Student: The target is a bacterial protein containing a polymerase beta nucleotidyltransferase domain: MKYGLKSIHISKINKVFSEYSQIQKVVLYGSRAKGNFKNGSDIDLTMYGENLELGLLFKIENKLDDLLLAYTIDLSIFNNIDNKSLIEHINRVGICFYTKKRE

The starting nanobody is: DVQLVESGGGLVQAGGSLRLSCAASGFTSNSYIEYWGRQAPGKGREWVSGIEWNGSDIAYASSVKGRFTISRDNAKNTLYLQMNNLKPEDTALYYCARKEYAIPTRIYWGQGTQVTVSS

Numbering each chain sequentially, without an antibody scheme, where do they meet?

Tutor: Structures and binding outcomes here are all computed, not measured. The nanobody's I33, Y35, W47 and A59 cover a hydrophobic helical patch, target L54 and F58. In CDR3, K99 pairs with target E61 and D74, while I103 rests against target S85, L86 and H89. Nanobody S31 meets the target loop at D82 and N83.

Student: What does E52->G do to the nanobody?

Tutor: E52, in CDR2, hydrogen-bonds to target N80. Predicted affinity is about the same. Glycine loses that bond and only grazes target L54, so the bond seems dispensable. The starting design remains our template, the best so far, on which each variant is built.

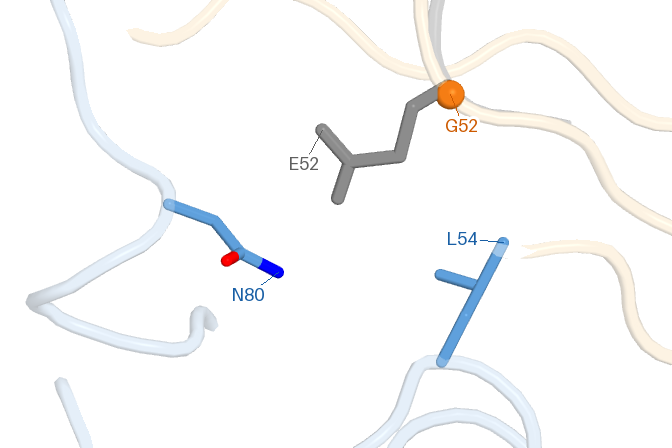
E52->G beside target L54 and N80, with the old side chain gray, the new one orange and target residues blue. Each close-up shows one of several predicted models, with close polar atoms joined by dashes; the text follows the consensus of the predictions, so the two can differ.

Student: And G50->W/A59->I?

Tutor: In CDR2, G50 lightly touches target L54 and F58, and A59 lies against L54. This is a far poorer predicted binder, with no reliable placement on the target. Added bulk may crowd the helix, though neither change can be blamed individually.

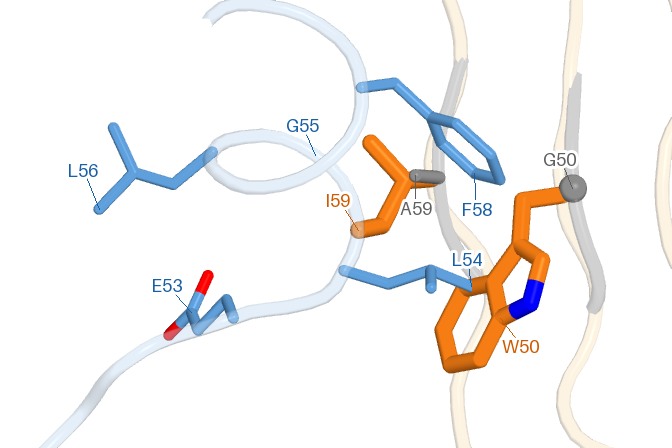
G50->W/A59->I overlaid on the template's pose, near target L54, G55 and F58.

Student: What about P104->G/T105->S in CDR3?

Tutor: P104 has no consistent contact; T105 hydrogen-bonds to target Y29 and touches D74. The variant ties with the template. Glycine also lacks a partner, and serine just brushes target D42 and D74, suggesting that threonine contributes little in this version of the loop.

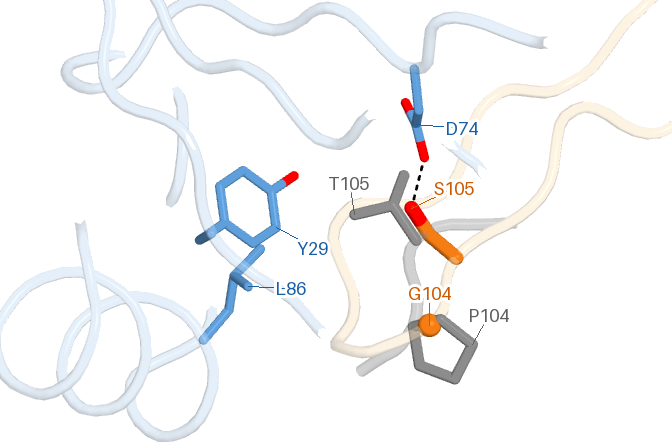
P104->G/T105->S with target Y29, D74 and L86.

Student: How does E52->W fare?

Tutor: It replaces the glutamate bonded to target N80. Predicted binding hardly moves. Tryptophan leans on N80 without the hydrogen bond, so this position apparently accepts very different sizes.

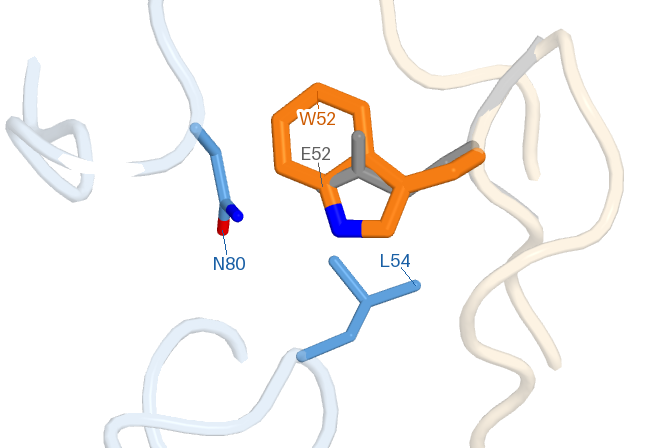
E52->W with target L54 and N80.

Student: And I107->V?

Tutor: I107, in CDR3, only skims target D74. The variant performs comparably in silico. Valine makes no lasting contact, and probably there is little to lose.

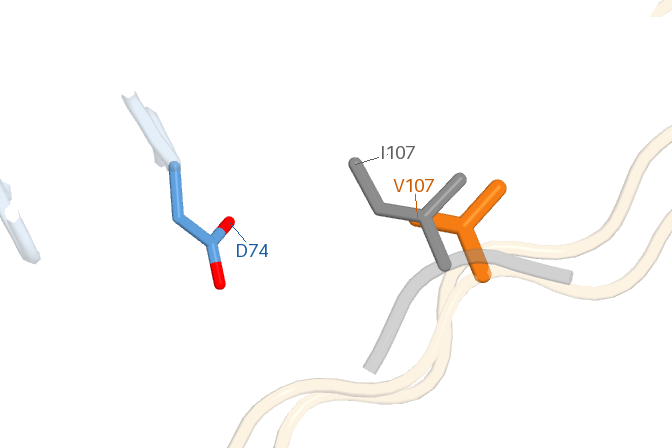
I107->V with target D74.

Student: What happens with Y101->L/A102->I?

Tutor: In CDR3, Y101 contacts target S76 and I81, and its backbone bonds to N83; A102 grazes target N83 and L86. Predicted affinity increases, making this the template. L101 touches the target only lightly, but I102 settles against N83, and nanobody T105 switches its hydrogen bond from target Y29 to D74. The loop may fit better overall, though the two changes share the credit.

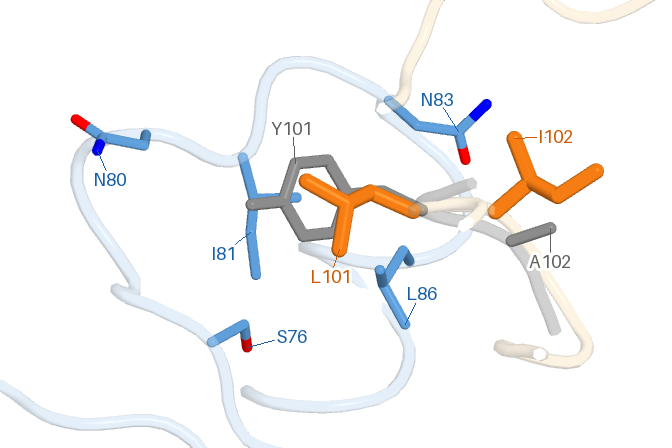
Y101->L/A102->I with target S76, I81, N83 and L86.

Student: What about Y35->L?

Tutor: Y35, in CDR1, sits against target F58. The change is predicted to impair binding. Leucine still reaches F58, so the contacts offer no clear explanation.

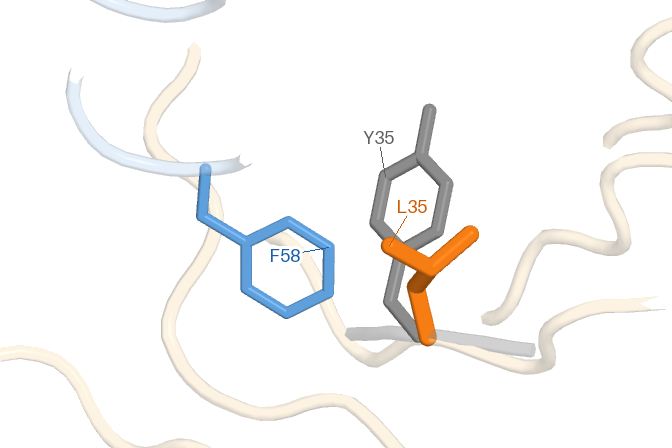
Y35->L with target F58.

Student: And I51->V?

Tutor: I51, in CDR2, scarcely reaches target L54. Predicted affinity holds steady. Valine keeps that marginal contact, so the missing methyl group seems unimportant.

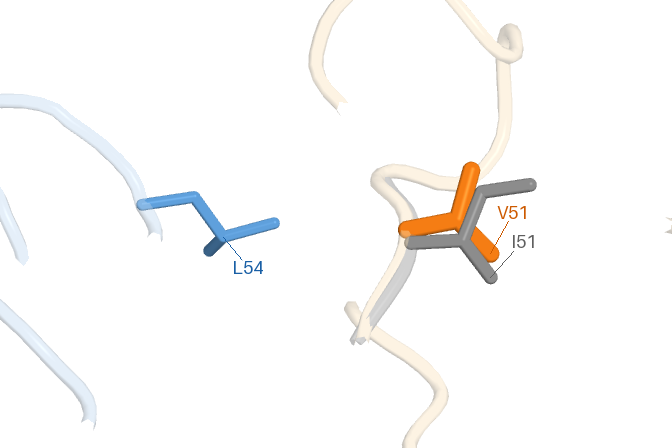
I51->V with target L54.

Student: How about I33->W/I102->H?

Tutor: I33, in CDR1, rests on target L54, and I102 on target N83. Predicted affinity decreases sharply, and no dependable bound arrangement emerges. Tryptophan may be too large for the hydrophobic patch, but histidine could also contribute.

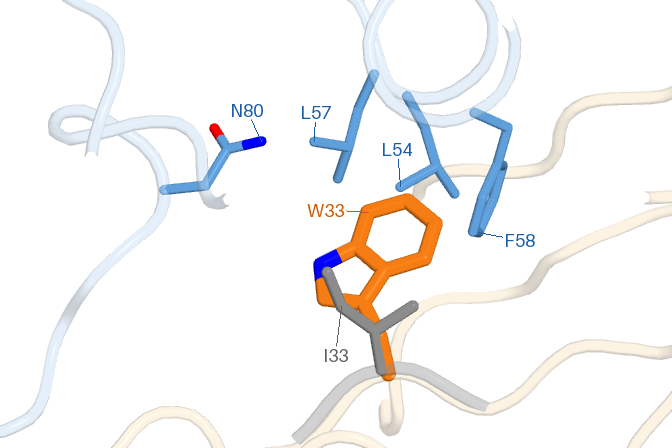
I33->W overlaid on the template's pose, near target L54, L57, F58 and N80.

Student: What does W53->H do?

Tutor: W53, in CDR2, makes glancing contact with target D82. The variant outperforms the template in silico and replaces it. Histidine hydrogen-bonds to D82; a smaller, polar ring plausibly suits that acidic loop residue better.

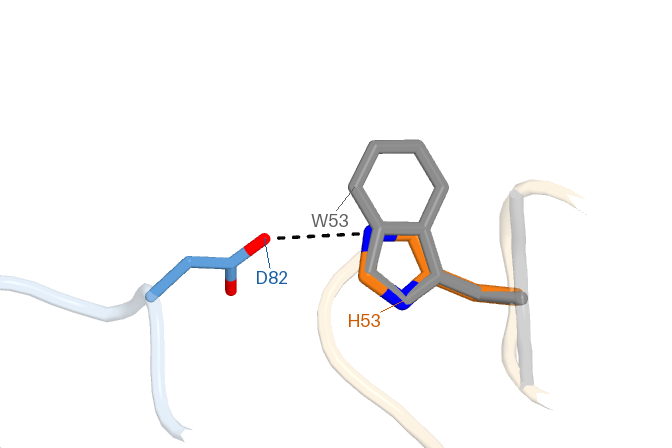
W53->H with target D82.

Student: And H53->N/T105->Y?

Tutor: H53 has that bond to D82. In this template, T105 nestles against target Y29 and L86 and hydrogen-bonds to D44 and D74. The pair is predicted to impair binding severely. Without a trustworthy pose, I can only suggest that tyrosine overfills threonine's space or that histidine's bond is missed.

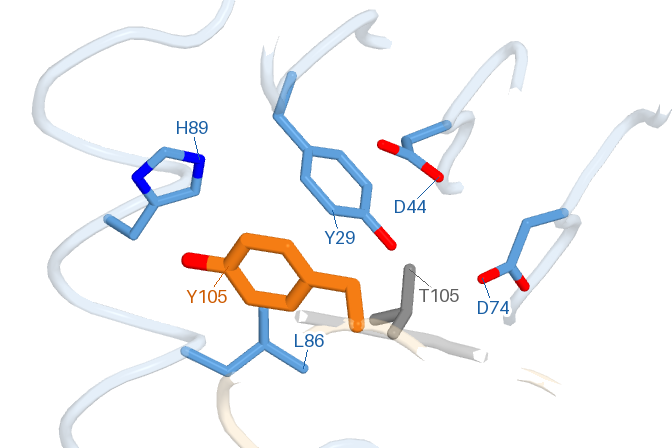
T105->Y with target Y29, D44, D74, L86 and H89.

Student: What about I33->Y?

Tutor: I33 now touches both target L54 and F58. The variant underperforms by a wide margin in silico. Tyrosine contacts target L54 and L57 but not F58. The site seems to prefer a compact aliphatic group to a large ring, consistent with the variant containing W33.

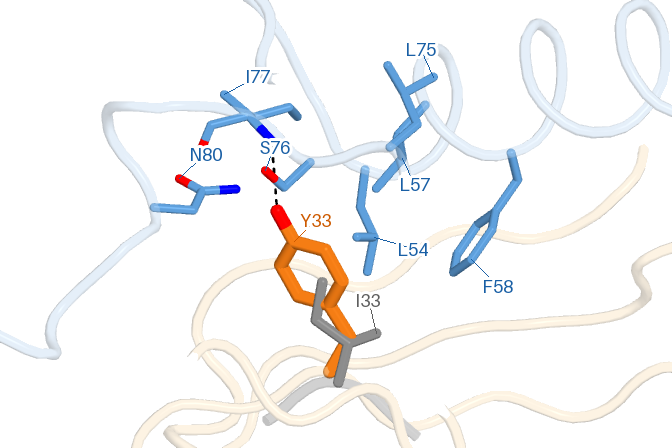
I33->Y with target L54, L57, F58 and their neighbours.

Student: How does I102->G/T105->S fare?

Tutor: I102 lies against target N83, and T105 among target Y29, D44, D74 and L86. Predicted affinity decreases greatly. Both replacements make only faint contacts, and nanobody R45 and W47 lose their links to target D65 and N62. Serine was tolerated earlier, so glycine may be responsible, or threonine may matter more in the altered loop.

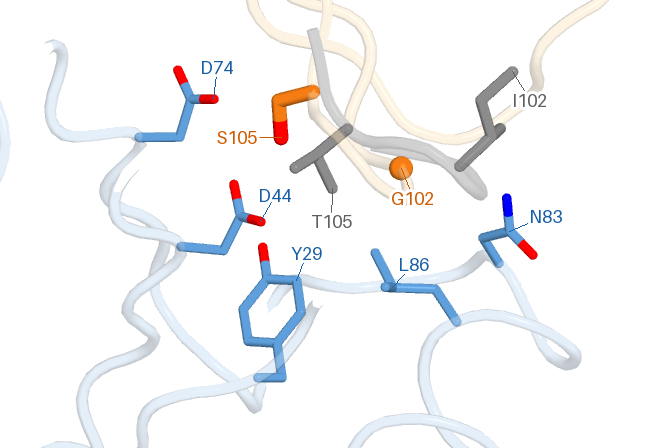
I102->G/T105->S with target Y29, D44, D74, N83 and L86.

Student: And T105->I?

Tutor: That removes the threonine bonded to target D44 and D74. The result is a poorer predicted binder. Isoleucine fits against target Y29, D74 and L86 but makes neither hydrogen bond, suggesting that these carboxylates favor a hydroxyl nearby.

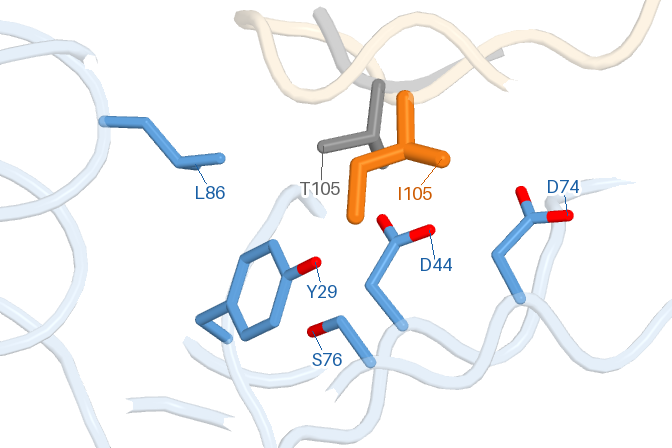
T105->I with target Y29, D44, D74 and L86.

Student: What does H53->N do alone?

Tutor: It replaces the histidine bonded to target D82. Predicted binding is essentially unchanged, and the template keeps H53. Asparagine has no stable contact, so histidine's earlier gain may owe more to removing tryptophan than to adding a bond. This also points to T105->Y as the main liability in H53->N/T105->Y.

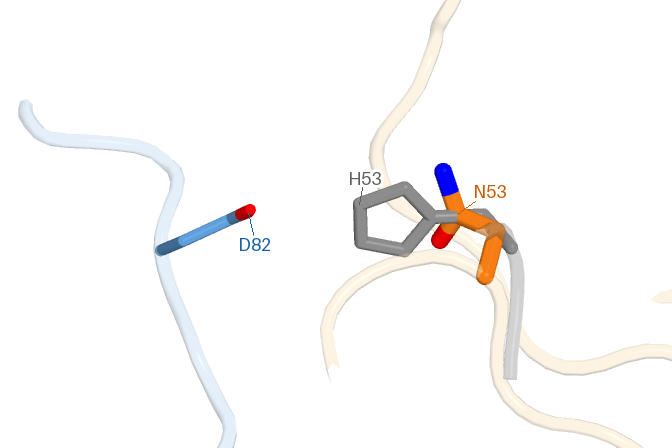
H53->N with target D82.

Student: What about Y35->R/E52->L?

Tutor: Y35 contacts target F58; E52 touches target L54 and bonds to N80. The pair is predicted to improve binding and becomes the template. R35 keeps the F58 contact and adds a salt bridge to target E61, while L52 rests on N80. Nanobody D57 gains contacts with target E53 and L54, although framework links to target N62 and D65 disappear. The new charge pairing is a plausible cause, but neither change is isolated.

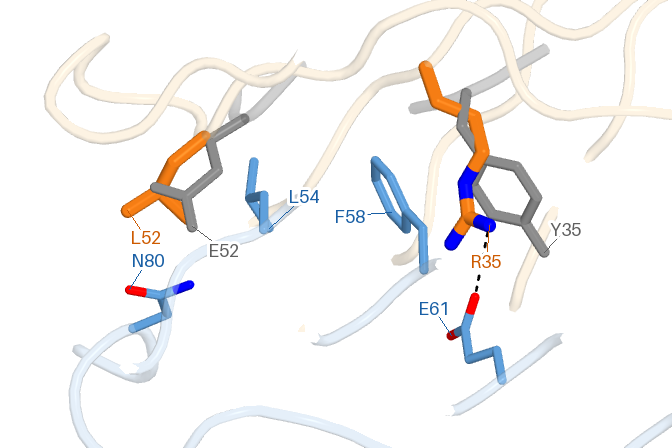
Y35->R/E52->L with target L54, F58, E61 and N80.

Student: And R35->Y/I102->L?

Tutor: R35 engages target F58 and E61, and I102 target N83. Predicted affinity decreases. The replacements still touch F58 and N83, but position 35 loses its salt bridge, and nanobody K99 loses its own to target D74. That supports a role for arginine, although leucine's different shape may also count.

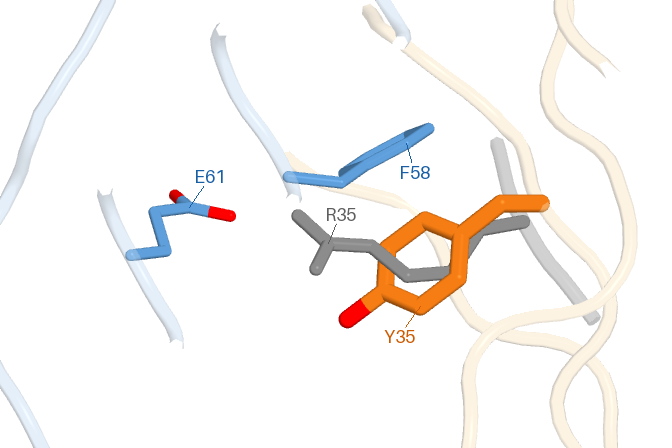
R35->Y with target F58 and E61.

Student: Which design is best overall?

Tutor: The one carrying Y35->R/E52->L/W53->H/Y101->L/A102->I, a far better predicted binder than the start, with a confidently modelled interface: DVQLVESGGGLVQAGGSLRLSCAASGFTSNSYIERWGRQAPGKGREWVSGILHNGSDIAYASSVKGRFTISRDNAKNTLYLQMNNLKPEDTALYYCARKELIIPTRIYWGQGTQVTVSS

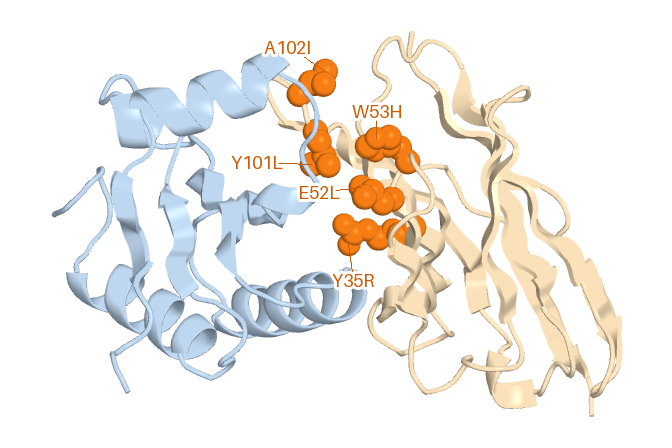
The final complex, with the target pale blue, the nanobody pale orange and side chains differing from the start as orange spheres.

Student: What does this target want from a binder?

Tutor: The predictions favor compact hydrophobic coverage of target L54 and F58, with positive charges facing the nearby acids. On the nanobody, that means isoleucine at 33 and probably arginine at 35, which reaches both target F58 and E61. Nanobody W47, D57, K99 and I103 also carry the modelled interface, though no variant tests them.

In CDR3, the predictions favor isoleucine at 102 against target N83, alongside L101, and a small hydroxyl-bearing residue at 105 near target D74, although T105's hydrogen bonds are absent from the final model. Position 53 suits a modest polar side chain, while 52 is permissive. They argue against large rings at 33, 53 and 105, leucine at 35, isoleucine at 105, enlarging 50 and 59 together, and shrinking 102 and 105 together.